The target is a polymerase nucleotidyl transferase domain-containing protein.

Target sequence: MHKLKEISQRKNERKAKLQASSESILIQLKSMGALKIVLFGSLAIGEVDVNSDLDLLVIMPSSRTGKEWMDIIYEKVERKIASDIIVYSLQEFQQKLPSSSFLQNIMQGKVLYEKTA

Starting antibody Fv, numbered sequentially along each chain: VH: QVQLQQWGAGLLKPSETLSLTCAVYGVSLDYELLYWIRQPPGKGLEWIGEINSRGSTTYNPSLKSRVTISVDTSKNQFSLKLSSVTAADTAVYYCARPDVEPSPNPGELTFIWGQGTMVTVSS VL: DIQMTQSPSSLSASVGDRVTITCRASQSIFDNLNWYQQKPGKAPKLLIYASDILQSGVPSRFSGSGSGTDFTLTISSLQPEDFATYYCQQLFYAPLTFGQGTKLEIK

In silico complex, binder last:
Amino acid sequence: MHKLKEISQRKNERKAKLQASSESILIQLKSMGALKIVLFGSLAIGEVDVNSDLDLLVIMPSSRTGKEWMDIIYEKVERKIASDIIVYSLQEFQQKLPSSSFLQNIMQGKVLYEKTA
Amino acid sequence: QVQLQQWGAGLLKPSETLSLTCAVYGVSLDYELLYWIRQPPGKGLEWIGEINSRGSTTYNPSLKSRVTISVDTSKNQFSLKLSSVTAADTAVYYCARPDVEPSPNPGELTFIWGQGTMVTVSS
Amino acid sequence: DIQMTQSPSSLSASVGDRVTITCRASQSIFDNLNWYQQKPGKAPKLLIYASDILQSGVPSRFSGSGSGTDFTLTISSLQPEDFATYYCQQLFYAPLTFGQGTKLEIK
Repeated sequence: MHKLKEISQRKNERKAKLQASSESILIQLKSMGALKIVLFGSLAIGEVDVNSDLDLLVIMPSSRTGKEWMDIIYEKVERKIASDIIVYSLQEFQQKLPSSSFLQNIMQGKVLYEKTA
Repeated sequence: QVQLQQWGAGLLKPSETLSLTCAVYGVSLDYELLYWIRQPPGKGLEWIGEINSRGSTTYNPSLKSRVTISVDTSKNQFSLKLSSVTAADTAVYYCARPDVEPSPNPGELTFIWGQGTMVTVSS
Repeated sequence: DIQMTQSPSSLSASVGDRVTITCRASQSIFDNLNWYQQKPGKAPKLLIYASDILQSGVPSRFSGSGSGTDFTLTISSLQPEDFATYYCQQLFYAPLTFGQGTKLEIK
């Protein structure tokens, strides 16, 4: 009983840290021109353990490639917890989505932000 | 904190080559996209071309045959060369870049300008 | 390339007037639009970014609106120092492109 309560408390603390970090990253990405941000992985489905990472898909403007945006984001965005941030430009995303089961599965996640056109 | 400084010869004779340099301070060039833009006296802003940090360029079709833009990442410097100048190339020349620094305030995606270099081609 | 078309090309107005300048993009750029003011001999000065956010130090009589393809810069009560040329710029697609400019002159 006491050990199960401690494990549950540590999971809840990890979940809170993941949520706080996602909110901070969201604000920063929006200031950089992000078009859409989707939460996926364990936090999106509520299956957080003490080692869970933050998993985000980010759609950026087509002024740069997704790789260029990803490099900028990993360098300049402050992240307090382990994060897996996948980045596409809008054009790349639109081209790849129809043939990518990986992206189609990610898009079943939680939309944290979507800019209106 | 990011700053652009530009320099180069401001007075040219017809048929000479315009050569300008733009130095970027306060940031690494690994993620830079840089524009060269000019403005003839009394006229609007005309883009000349752009270059990314890997040296890939896109040029204004009307200038493409005469323009070369290059980057030296070891010096954080960009160059513009415009060959075979005429009086029509008299303009203020600017280097500029998008600002992609993150911020807690949404929508701070801005554009940073160099100070400009007046280039006069004598007739 | 994204074509940016400003209207009008020039405008005469009096001090105190409300002035409206429009900018149209050839396809959606969301809110990725800047407005600049330029006076002779000077580099363009950023007024508004992200379509409607006022740059620090810019007077509140300037405002921006729009998203997608249609954008507007408004000066609510024109002042003598506002006579200048105004440009829009899109920052959504490479290459980043400018409108042709709107020259605002004293009537």

All structures and outcomes here are model-based predictions, and none has been tested by experiment.

## Candidate 1: L:F92->T

L:F92->T, in CDR-L3 of the light chain (L:), ranks worse than the parent sequence, the best design so far. A large aromatic side chain gives way to a small polar one. Neither design has a reliably predicted binding mode, so contacts cannot explain the difference.

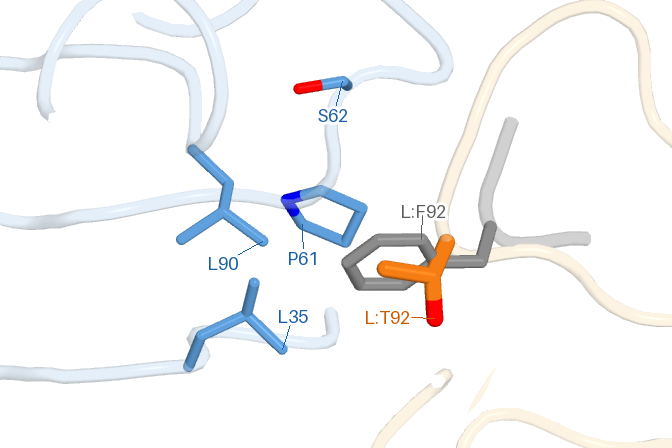
L:F92->T near target L35, P61, S62 and L90, with the old side chain gray, the new one orange and target residues blue. Each close-up shows one of several predicted models, with close polar atoms joined by dashes; a bond that most other predictions lack is treated as absent in the text.

## Candidate 2: L:Y93->L

One position along, L:Y93->L comes out behind in the prediction. Leucine is hydrophobic but lacks tyrosine's ring and hydroxyl. The antibody's placement remains uncertain, leaving the cause open.

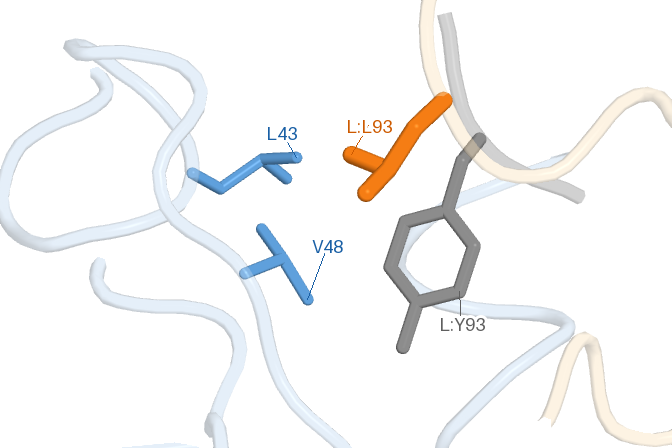
L:Y93->L with target L43 and V48, the old binder superimposed on the new pose.

## Candidate 3: H:Y31->K

With H:Y31->K, in CDR-H1 of the heavy chain (H:), the modelled interaction gets weaker. A flexible, positively charged side chain replaces a flat ring, and there is still no dependable pose to interpret.

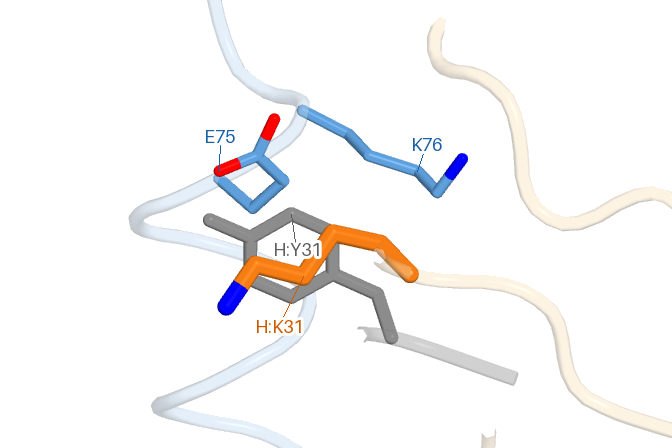
H:Y31->K with target E75 and K76, the old binder superimposed on the new pose.

## Candidate 4: L:F30->L

L:F30->L, in CDR-L1, is expected to give a weaker binder. The position stays hydrophobic but loses size and aromaticity. Its contacts are uncertain both before and after.

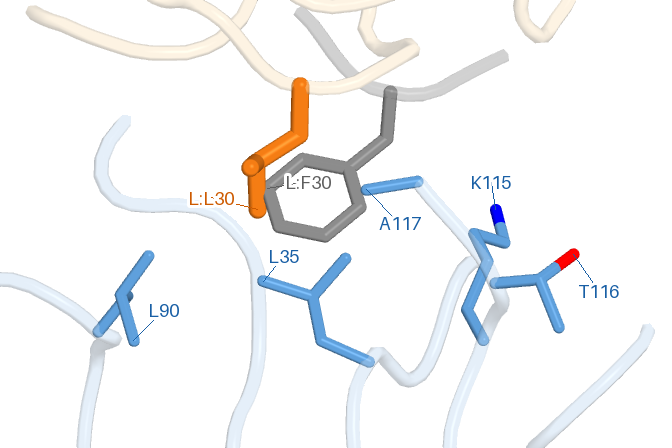
L:F30->L beside target L35, L90, K115, T116 and A117.

## Candidate 5: L:A94->R

The CDR-L3 mutation L:A94->R ranks worse. It adds considerable bulk and a positive charge without settling the antibody's position on the target. The starting design remains the parent sequence.

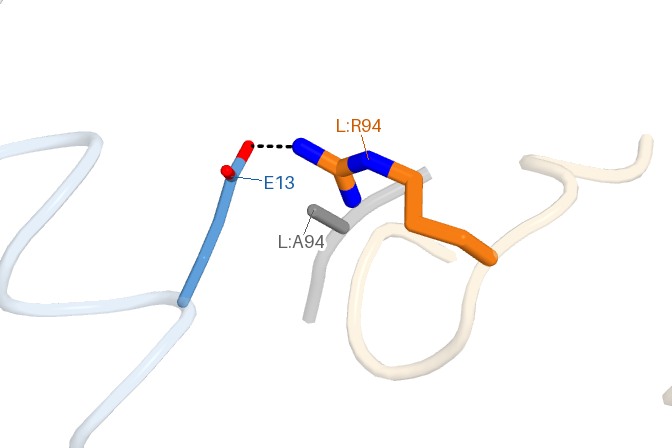
L:A94->R with target E13, the old binder superimposed on the new pose.

## Candidate 6: H:P98->N

H:P98->N, in CDR-H3, comes out ahead in the prediction and is carried forward. The complex now has a credible pose, in which the asparagine only grazes target R64. That contact seems too slight to explain the gain. Proline restricts the backbone and has no amide hydrogen, so replacing it may let the loop adopt a more suitable shape.

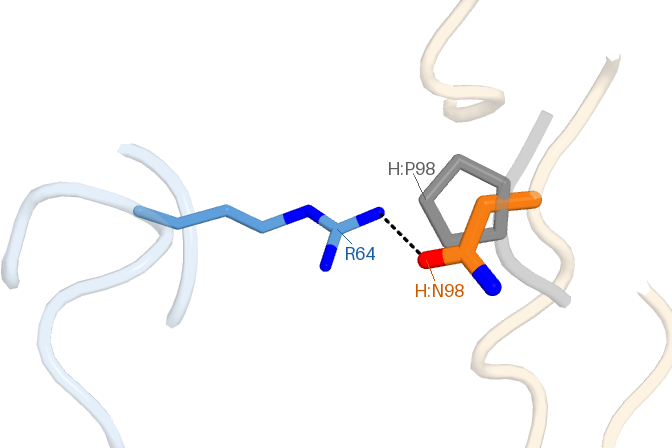
H:P98->N next to target R64.

## Candidate 7: H:V100->G

The modelled interaction gets far weaker with H:V100->G, also in CDR-H3. In the parent sequence, the valine rests against target R64 and the helix residues W69 and I72. With glycine, no reliable pose remains. Removing the side chain probably sacrifices nonpolar packing and may also loosen the loop.

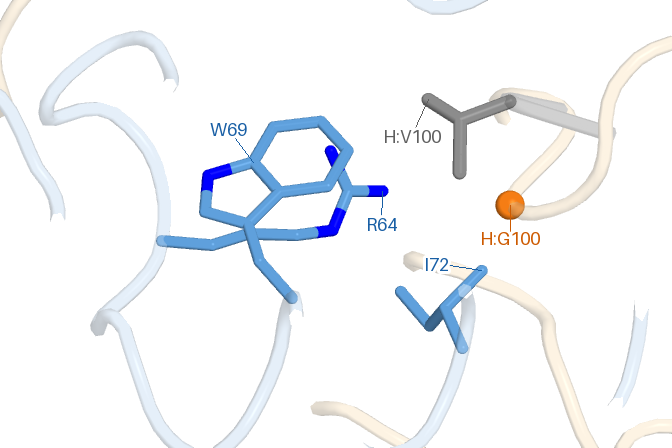
H:V100->G with target R64, W69 and I72, the variant superimposed on the earlier design's pose.

## Candidate 8: L:F30->Y

L:F30->Y ranks better and joins the parent sequence. Both rings lie against target L35, L90 and the C-terminal stretch K115, T116 and A117. Elsewhere, H:Y31 loses a hydrogen bond to target E75, so the contacts do not account for the gain. Given the earlier leucine result, an aromatic ring plausibly suits this patch, with a hydroxyl fitting its partly polar edge.

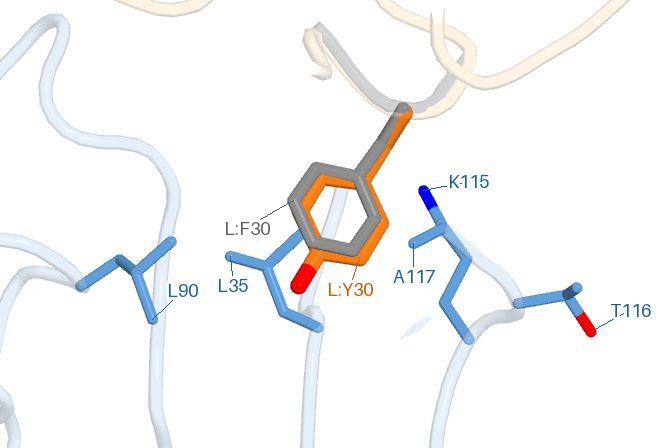
L:F30->Y beside target L35, L90, K115, T116 and A117.

## Candidate 9: L:F92->W

L:F92->W is expected to be a much weaker binder. The parent's phenylalanine nestles against target L35, P61 and L90, while its backbone hydrogen-bonds to the backbone of target S62 and S63. With tryptophan, the pose becomes uncertain. Its double ring may be too large to fit while those backbones stay paired.

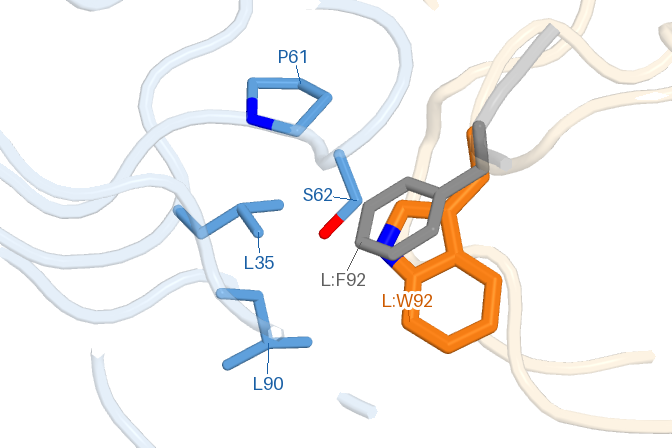
L:F92->W near target L35, P61, S62 and L90.

## Candidate 10: L:F92->Y

L:F92->Y falls far behind in the prediction. Adding just a hydroxyl leaves the complex without a dependable pose. The patch formed by target L35, P61 and L90 may offer neither room nor a hydrogen-bond partner for it. The same substitution helped at L:30, showing how much the surroundings matter.

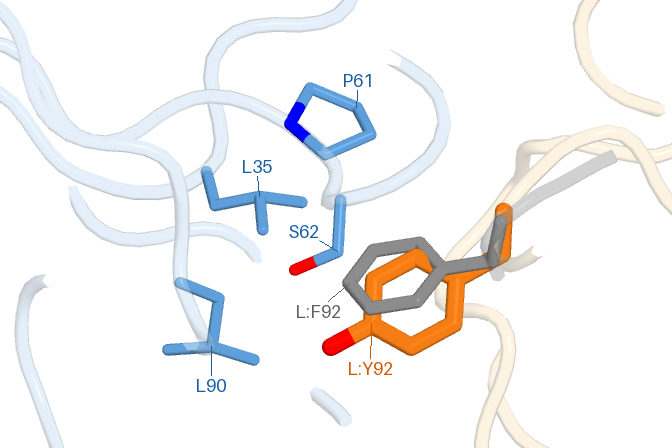
L:F92->Y near target L35, P61, S62 and L90.

## Candidate 11: L:Y93->N

The candidate carrying L:Y93->N ranks far worse. The tyrosine lies against target S62, whereas the asparagine variant cannot be placed reliably. Since leucine also fell behind here, the broad ring may supply a contact surface that smaller side chains cannot.

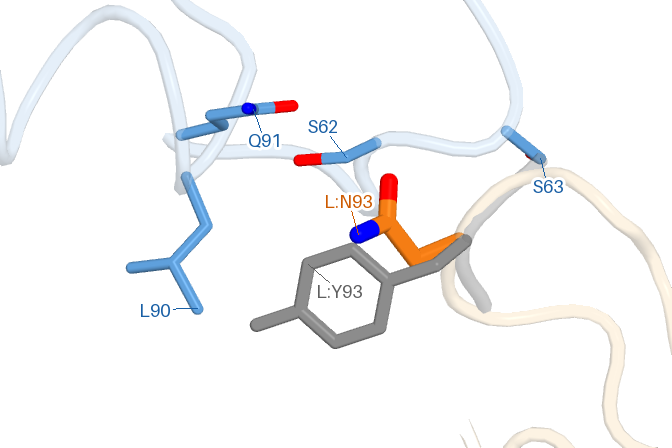
L:Y93->N near target S62, S63, L90 and Q91.

## Candidate 12: L:D31->V

L:D31->V, in CDR-L1, makes the modelled interaction much weaker. The aspartate sits against target K115 and forms a salt bridge with it. Valine cannot pair with that positive charge, which likely explains why the pose is no longer well defined.

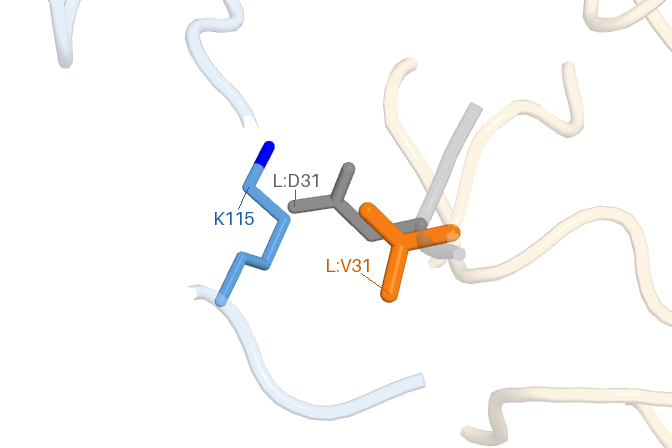
L:D31->V with target K115, the variant superimposed on the earlier design's pose.

## Candidate 13: H:L33->F

In CDR-H1, H:L33->F comes out far behind in the prediction. Leucine leans on target R64, but phenylalanine yields no trustworthy pose. A larger, wholly nonpolar ring may fit poorly beside this charged residue.

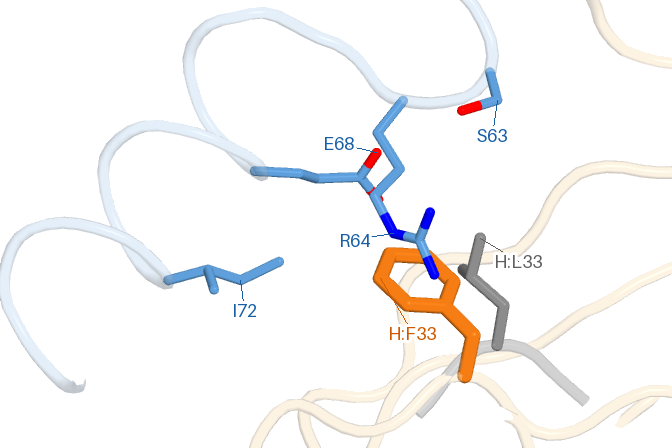
H:L33->F near target S63, R64, E68 and I72.

## Candidate 14: L:F92->M

L:F92->M is expected to be a stronger binder, and it becomes the parent sequence. Methionine keeps the packing against target L35, P61 and L90 and the backbone hydrogen bonds to S62 and S63. Elsewhere, H:V100 loses touch with target M32. No added contact explains the gain. A flexible nonpolar chain may simply fit best, with threonine too short and polar, and tyrosine and tryptophan too bulky.

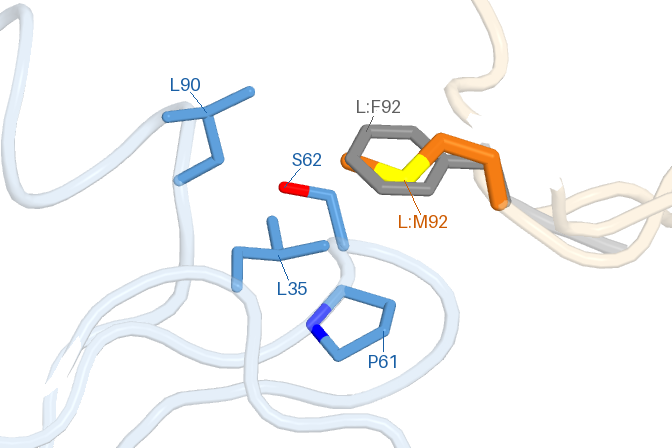
L:F92->M near target L35, P61, S62 and L90.

## Candidate 15: L:Y93->G

L:Y93->G ranks far worse. In the current parent sequence, tyrosine contacts target Q91 as well as S62, and with glycine the pose becomes unreliable. Together with the leucine and asparagine results, this suggests that the ring's packing matters. Glycine may also make CDR-L3 too flexible.

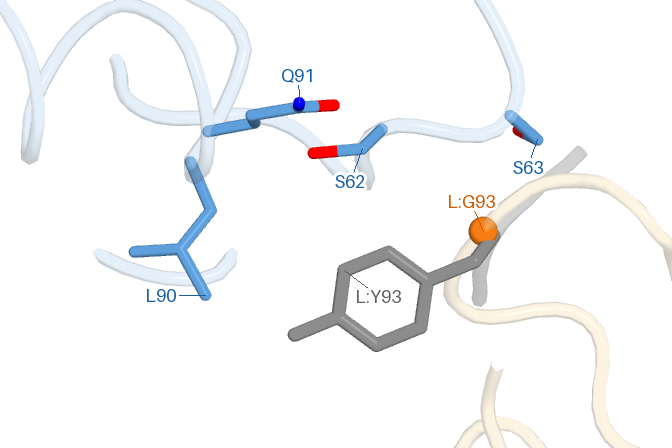
L:Y93->G near target S62, S63, L90 and Q91.

## Candidate 16: H:L33->H

With H:L33->H, the modelled interaction gets stronger, and the mutation is kept. Histidine preserves the contact with target R64 and adds a hydrogen bond to E68. Its smaller, polar ring can make a bond that neither leucine nor phenylalanine can, which probably contributes to the gain.

Nearby contacts shift too. H:Y31 regains its hydrogen bond to target E75, and H:N98 gains a hydrogen bond to R64 involving the backbone. Less favorably, H:D30 comes close to E75, bringing negative charges together.

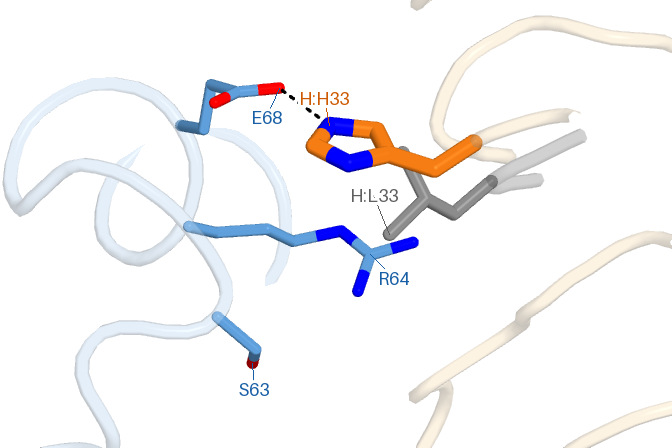
H:L33->H near target S63, R64 and E68.

## What the target wants

The best design combines H:L33->H, H:P98->N, L:F30->Y and L:F92->M. It ranks far better than the starting design, and its interface is predicted with confidence.

Final sequence: VH: QVQLQQWGAGLLKPSETLSLTCAVYGVSLDYEHLYWIRQPPGKGLEWIGEINSRGSTTYNPSLKSRVTISVDTSKNQFSLKLSSVTAADTAVYYCARNDVEPSPNPGELTFIWGQGTMVTVSS VL: DIQMTQSPSSLSASVGDRVTITCRASQSIYDNLNWYQQKPGKAPKLLIYASDILQSGVPSRFSGSGSGTDFTLTISSLQPEDFATYYCQQLMYAPLTFGQGTKLEIK

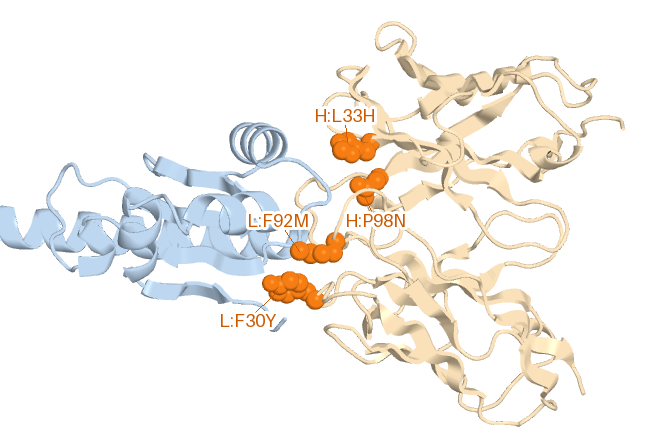
The final complex, with the target pale blue, the binder pale orange and side chains that differ from the start shown as orange spheres.

In the light chain, the predictions favor a flexible nonpolar side chain at L:92, against target L35, P61 and L90, while the backbone of L:92 and L:94 pairs with the target loop at S62 and S63. They also favor tyrosines at L:30 and L:93, and a negative charge at L:31 facing target K115.

In the heavy chain, they favor histidine at H:33 to reach target E68, asparagine over proline at H:98 beside R64, and a nonpolar side chain at H:100 against R64 and W69. Tyrosine is preferred to lysine at H:31, where it lies along target D71, I72, E75 and K76.

Other modelled contacts were never probed by mutation. H:N52 hydrogen-bonds to target E68, H:E101 forms a salt bridge with K76, H:P102 rests on Q28, M32, K76 and V77, and H:S103 hydrogen-bonds to S31.

The predictions argue most strongly against tyrosine or tryptophan at L:92, phenylalanine at H:33, small residues at L:93, glycine at H:100 and loss of the charge at L:31. Threonine at L:92, leucine at L:30 or L:93, and arginine at L:94 are also disfavored, though they were tried only while the pose was uncertain.